The binder covers a largely helical, tyrosine-rich surface of the Tsarbombavirus tail assembly chaperone, where a hydrophobic patch is bordered by loops and charged side chains. All structures and outcomes described here are computational predictions, untested by experiment.

Target sequence: MSENFNNEMPDLNKKSQEELEQEKKQEERQVIDRLIRGVNDTYIKEYDLPEYDLKFTIKIKAPNAIQMARIHAETSRYLGGTNVYQSEYILIVYQTLSTLKICGIDVPEFLKKEEELYNLEIVFTIGRDFINWLDTFRR

Starting minibinder, 79 residues: GGREKLKDRLRMFKEDAEKPLRLVQQQPDNPEVKKMAAFQVDFYTNQLIVMRKLLGDDPEARRIMARIVELHEQIRALL

Here is the predicted structure of the unmutated complex.
């Protein structure tokens, strides 16, 4: 639609045809950007775990392919090369720690002090939630 | 609730111990299998300490944990 036709039909409280078209183009650019760059979104989840007396927020930038390679390398470091035959629970725990290390934003301090991190069920819960969120971007 | 989820996790830990036991029995001379099994036993032994504190005297949890310990002892005997 041309701008001339917009001037002939004013509606002060409604989006113009130009505004609707611009929003559509912006949405299309976001889809194309995701296709070229992969997932660009940041995962954010608040945790309230009264059984552990913990409240915290997890922020993880969705890894690109290069960051995923670094995450896998760091995970293998934790496992000492025992990746083959490992349980899913162990793999998710150490992959989550590796993901937080490489793609985490403002990671809670208790997740960075490995020598004090005894309750790995918390790490597994975070990892399951993040993997489920990542799966929402698969087609 | 939360207690039932933790007991479901213990059942998963038990299943996770059954696989390395089978692999070590099947491949007793494979050092990579033994290294993996030893790693799993150590990892889960530490997690059972946490689970024991969280679940306390729950009879079903105690029974599942006892079975896991038994499986871990069998694995250690083959390492």

Helix 2 of the binder lays F39, F43 and Y44 across target L79, Y89, I90, V93, Y94 and L120. Helix 1 also meets target Y89, and its R9 forms a salt bridge with target E121. Each trial is compared with the parent, the best design so far, and mutations carry forward only where stated.

## Trial 1

L6H replaces a helix 1 leucine that grazes target Y52 and E121. Predicted binding is essentially unchanged. The histidine rests against Y52 and hydrogen bonds to it, a gain perhaps offset by the cost of shedding water.

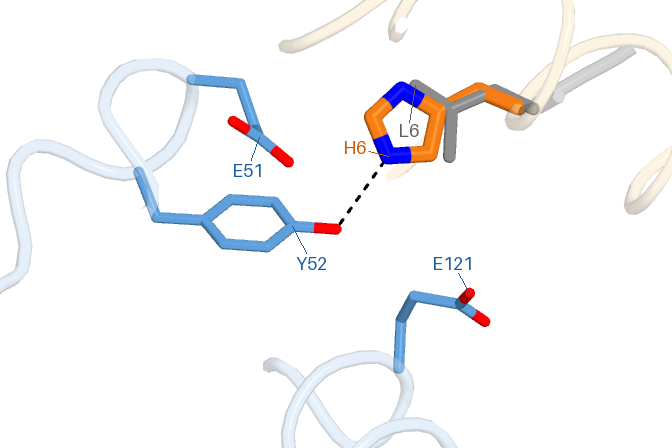
L6H beside target E51, Y52 and E121, with the old side chain gray, the new one orange and target residues blue. Here and below, any dashes link polar atoms that lie close in one sampled model; the text counts only contacts that most of the models share.

## Trial 2

F13W enlarges a helix 1 ring that lies against target Y89. The mutation is predicted to improve binding and is carried forward. Tryptophan keeps the same partner, and its broader ring may cover the tyrosine more fully.

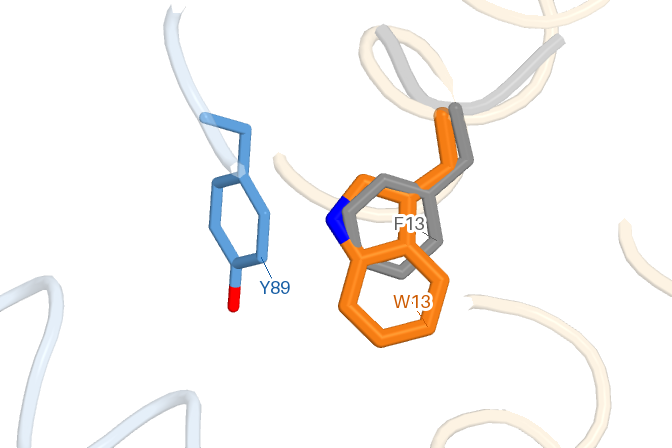
F13W with target Y89.

## Trial 3

L6P/K35D/F43P alters the peripheral L6 and two helix 2 residues: K35 touches target T82 and bonds to the G80 backbone, while F43 contacts target Y89, I90, V93, Y94 and L120. The set is predicted to destabilize the complex severely. No reliable binding arrangement emerges, plausibly because prolines disrupt both helices and a central ring is lost.

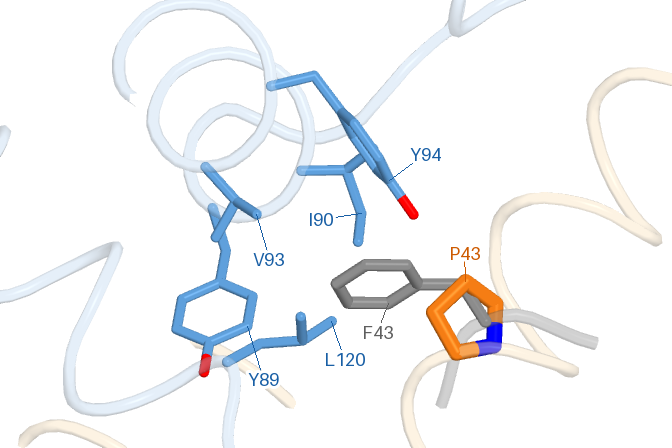
F43P with target Y89, I90, V93, Y94 and L120.

## Trial 4

W13L/N30Y/E32V changes the tryptophan on target Y89, a loop asparagine near target Y85 and a helix 2 glutamate near target G81. Together they are predicted to impair binding greatly. The binder cannot be placed with confidence, so the lost ring is only one possible cause.

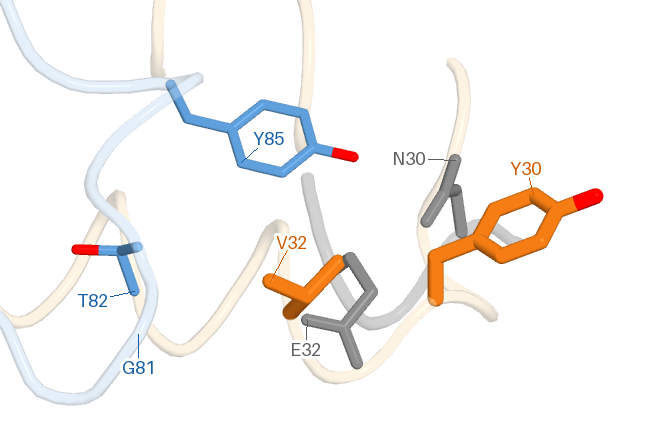
E32V and N30Y with target G81, T82 and Y85.

## Trial 5

V50F substitutes the helix 2 valine resting on target Y118 and N119. The complex is predicted to be about as stable as before. Phenylalanine meets the same residues, suggesting room for bulk but little reward for it.

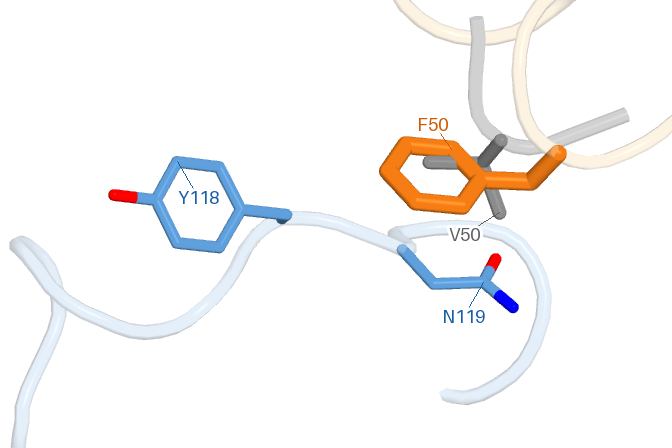
V50F with target Y118 and N119.

## Trial 6

L6V/W13Y/Q47I changes the lightly engaged L6, the tryptophan on target Y89, and a helix 2 glutamine that hydrogen bonds to the backbone of target Y118 and L120. A large impairment of binding is predicted. Valine makes no lasting contact, tyrosine bonds to target Y89 and E121, and isoleucine leans on Y89. The new bonds may not repay those lost with the glutamine amide.

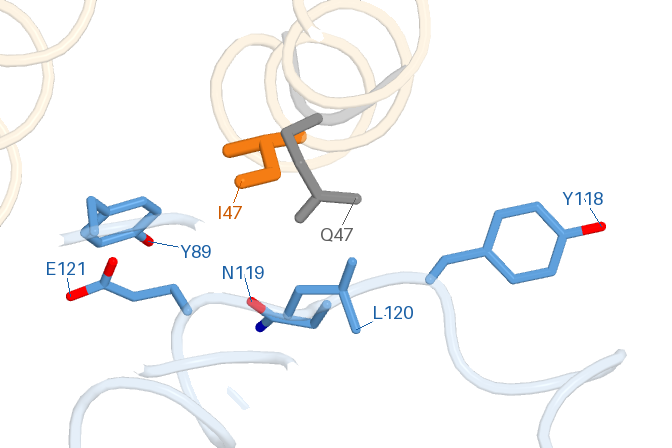
Q47I with target Y89 and Y118 to E121.

## Trial 7

M36R/Q47W/V50N runs along helix 2, where M36 lies on target T82, Y85 and Q86, and binder Q47 and V50 hold target Y118 to L120. This is predicted to destabilize the complex sharply. No trustworthy placement remains to explain it, though tryptophan probably cannot reproduce the glutamine's backbone bonds.

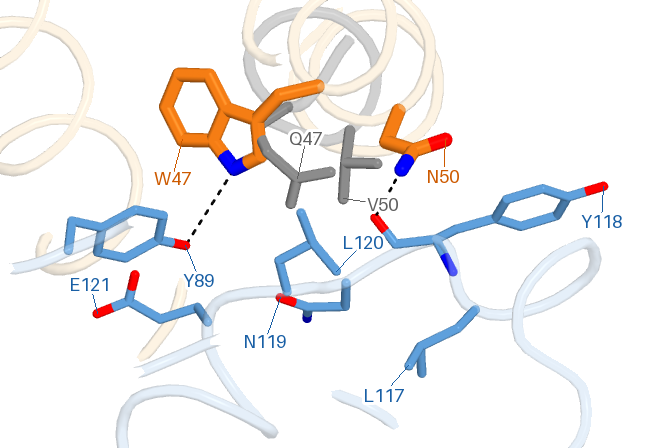
Q47W and V50N with target Y89 and L117 to E121.

## Trial 8

L6H/W13V/F43L revisits the leucine near target Y52 and removes two rings, W13 on target Y89 and F43 on the hydrophobic patch. The variant is predicted to impair binding heavily. Histidine only brushes target E51 and Y52, valine loses steady contact, and L43 keeps target I90, Y94 and L120 but misses Y89 and V93. Since L6H alone is neutral, the smaller side chains are the likelier cause.

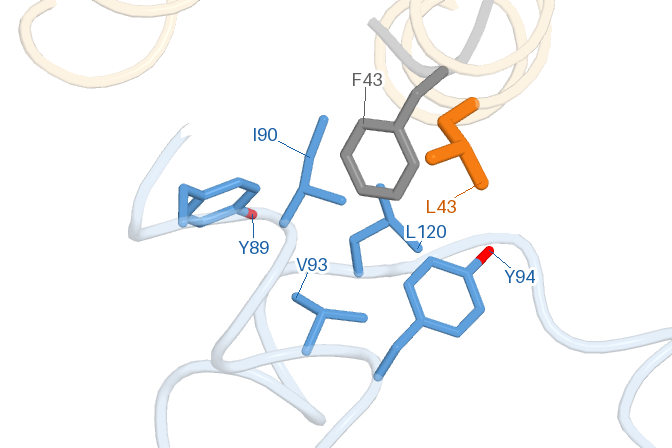
F43L with target Y89, I90, V93, Y94 and L120.

## Trial 9

E32Q/M36A/V50F replaces the glutamate skimming target G81, the methionine on target T82, Y85 and Q86, and the valine on target Y118 and N119. The combination is predicted to stabilize the complex and becomes the parent.

Binder Q32 reaches Y85, A36 retains T82 and Y85, and F50 keeps the valine's partners. Binder F39 and Q40 gain contacts with target I90 and Q86, respectively. Alanine may let the helix settle closer, although its effect is not isolated.

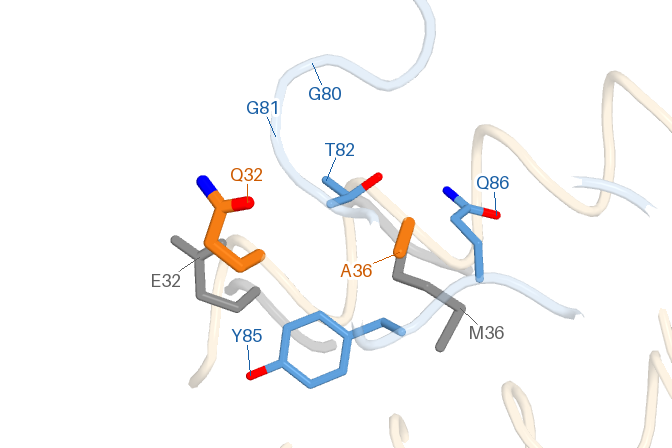
M36A and E32Q with target G80, G81, T82, Y85 and Q86.

## Trial 10

M12F/W13N/Q47L changes a helix 1 methionine touching target Y89 and F124, the tryptophan on Y89, and the glutamine bonded to the target backbone. These mutations are predicted to impair binding severely. All three new residues touch Y89, and F12 adds target E88, but binder Y44 leaves target Y89 and I90. Leucine's side chain cannot hydrogen bond, which likely contributes.

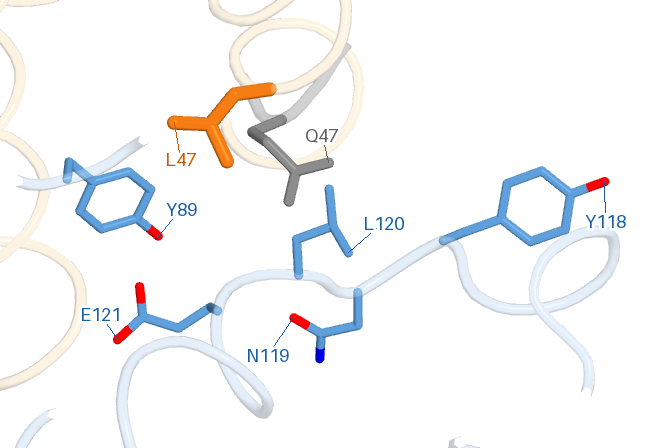
Q47L with target Y89 and Y118 to E121.

## Trial 11

K5Q/V33Y/Q47I alters a helix 1 lysine grazing target T125, a helix 2 valine on target Y85, and again the backbone-bonded glutamine. Strong destabilization of the complex is predicted. Q5 has no stable partner, Y33 stays on Y85, and I47 touches target Y89 and L120 without hydrogen bonds. With binder W13 intact here, suspicion of the lost amide grows.

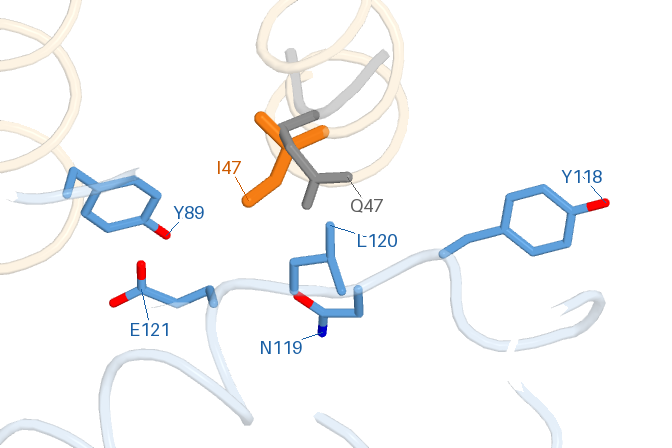
Q47I with target Y89 and Y118 to E121.

## Trial 12

Q32V/A36Y/F50Y changes the glutamine on target Y85, the alanine on target T82 and Y85, and the phenylalanine on target Y118 and N119. The trio is predicted to impair binding greatly. These partners remain and Y36 adds target Q86, but binder F39 and Q40 lose the contacts gained in trial 9. A bulky residue at 36 may prop the helix away.

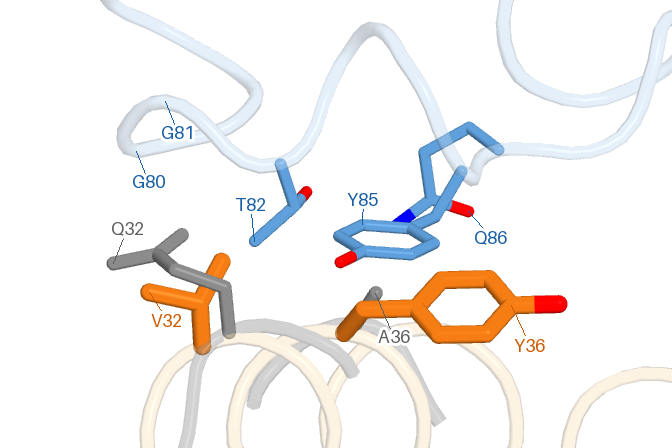
A36Y and Q32V with target G80, G81, T82, Y85 and Q86.

## Trial 13

A36T/Y44E/Q47S replaces the alanine on target T82 and Y85, a tyrosine that bonds to target S87 and covers Y89 and I90, and the glutamine on the target backbone. The complex is predicted to be greatly destabilized. T36 now brushes target R77 and Y78, E44 bonds to target Y94, and S47 bonds to the backbone of target Y118 to L120. The changed partners suggest a displaced helix, whose polar contacts fail to replace aromatic packing.

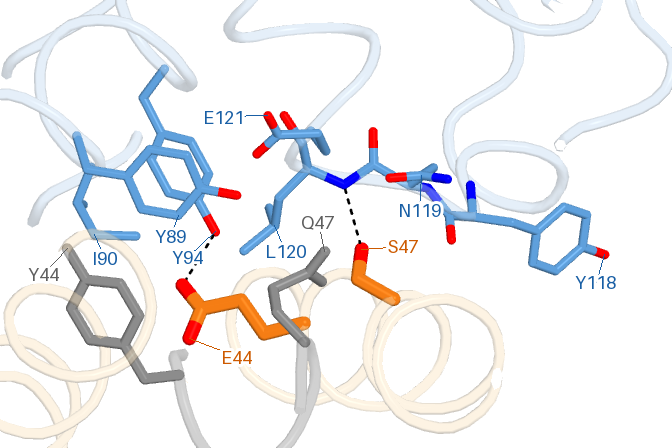
Q47S and Y44E with target Y89, I90, Y94 and Y118 to E121.

## Trial 14

K5E reverses the charge of the lysine at the edge of target T125. It is predicted to leave binding much the same. Glutamate forms a salt bridge with target R128, which may be too exposed to water to add much.

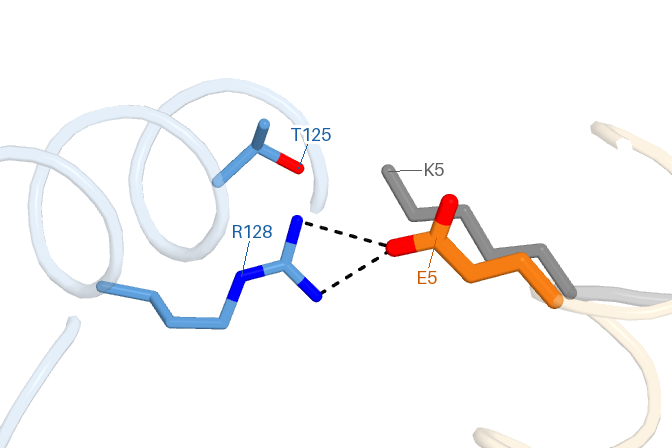
K5E with target T125 and R128.

## Trial 15

L6H/P20M/F50Q changes the leucine grazing target Y52, a helix 1 proline with no steady partner, and the ring on target Y118 and N119. The mutations are predicted to improve binding, and all three are kept.

H6 touches target E51 and bonds to Y52, M20 brushes target Y85, and Q50 keeps both partners. Binder L23 gains Y85 and the A36 backbone bonds to target Q86, although the F39 and Q40 contacts from trial 9 lapse. Removing proline may regularize helix 1, but the credit cannot be divided.

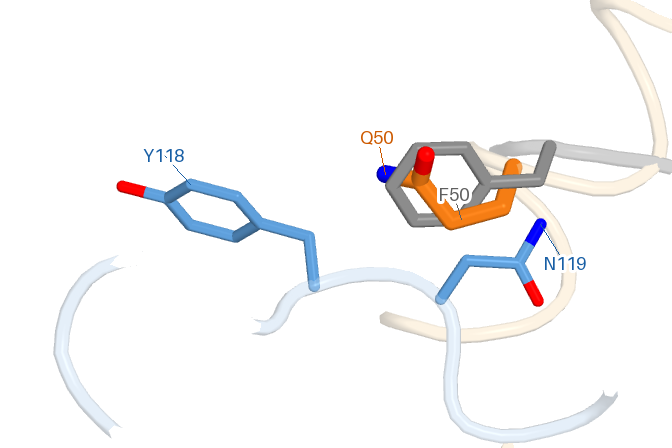
F50Q with target Y118 and N119.

## Trial 16

D16K/F39Y/L54S alters a helix 1 aspartate on target S87, the ring on target L79 and Y94, and a helix 2 leucine on target E51 and Y52. This is predicted to destabilize the complex severely. With no dependable placement, the charge reversal, a buried hydroxyl and lost leucine packing all remain possible causes.

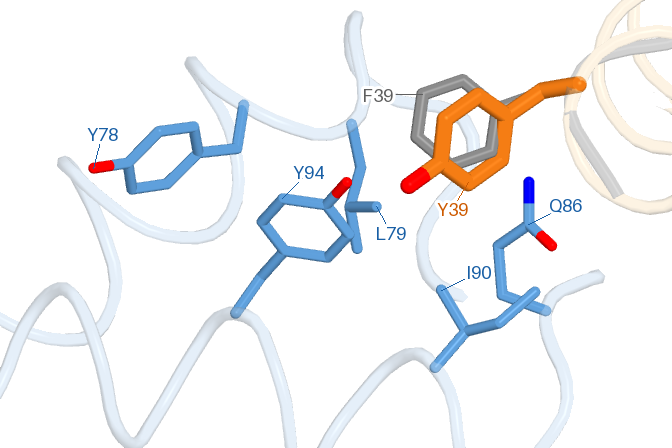
F39Y laid onto the parent's pose, with target Y78, L79, Q86, I90 and Y94.

## Trial 17

K5R/Q32I/K35H replaces the lysine near target E121 and T125, the glutamine on target Y85, and the lysine bonded to the target G80 backbone. Little change in binding is predicted. Arginine forms salt bridges with target E51 and E121, isoleucine stays on Y85, and histidine merely skims target T82. Gains and losses may cancel.

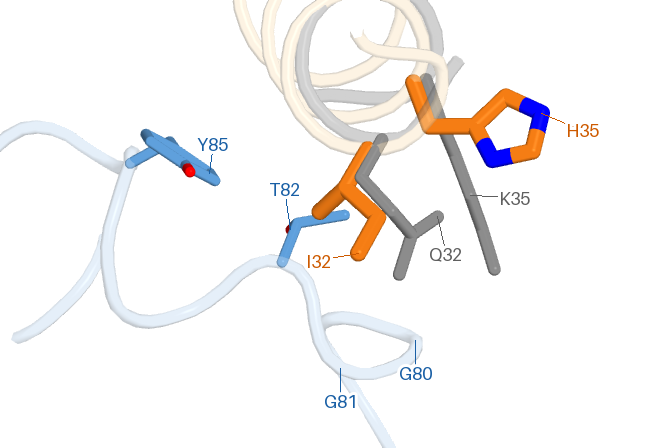
Q32I and K35H with target G80, G81, T82 and Y85.

## Trial 18

T45S trims a helix 2 threonine with no persistent target contact. The predicted stability of the complex hardly moves. Serine also lacks a partner, consistent with a position outside the interface.

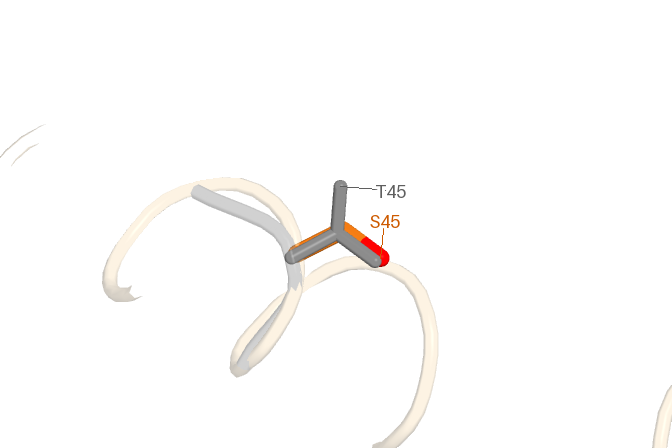
T45S, with no target residue near enough to draw.

## What the predictions favor

The best design comes from trial 15. It carries L6H/F13W/P20M/E32Q/M36A/V50Q, which together are predicted to improve binding greatly over the start, and its interface is modelled with confidence.

Final sequence: GGREKHKDRLRMWKEDAEKMLRLVQQQPDNPQVKKAAAFQVDFYTNQLIQMRKLLGDDPEARRIMARIVELHEQIRALL

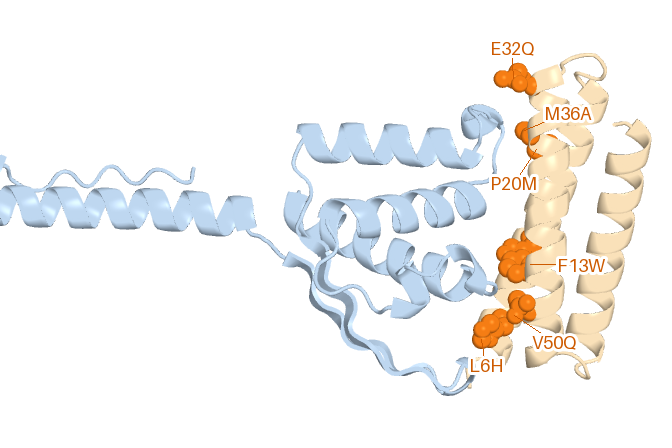
The final complex, with the target pale blue, the binder pale orange and side chains that differ from the start as orange spheres.

The predictions favor an aromatic core: binder F39, F43 and Y44 over the hydrophobic patch, and W13 against target Y89. Beside it, they favor binder Q47, whose amide bonds to the backbone of target Y118 and L120. Every replacement of these five residues fares far worse, though always alongside other mutations. Binder R9 retains its salt bridge with target E121 but is never varied.

The favored combinations also include a small residue at binder position 36, glutamine or isoleucine at 32, and methionine in place of proline at 20. Position 50 accepts polar or nonpolar side chains, and extra salt bridges from position 5 bring no evident gain. The predictions argue against prolines within the helices, smaller residues in place of the core rings, and trading the glutamine's backbone hydrogen bonds for hydrophobic contact.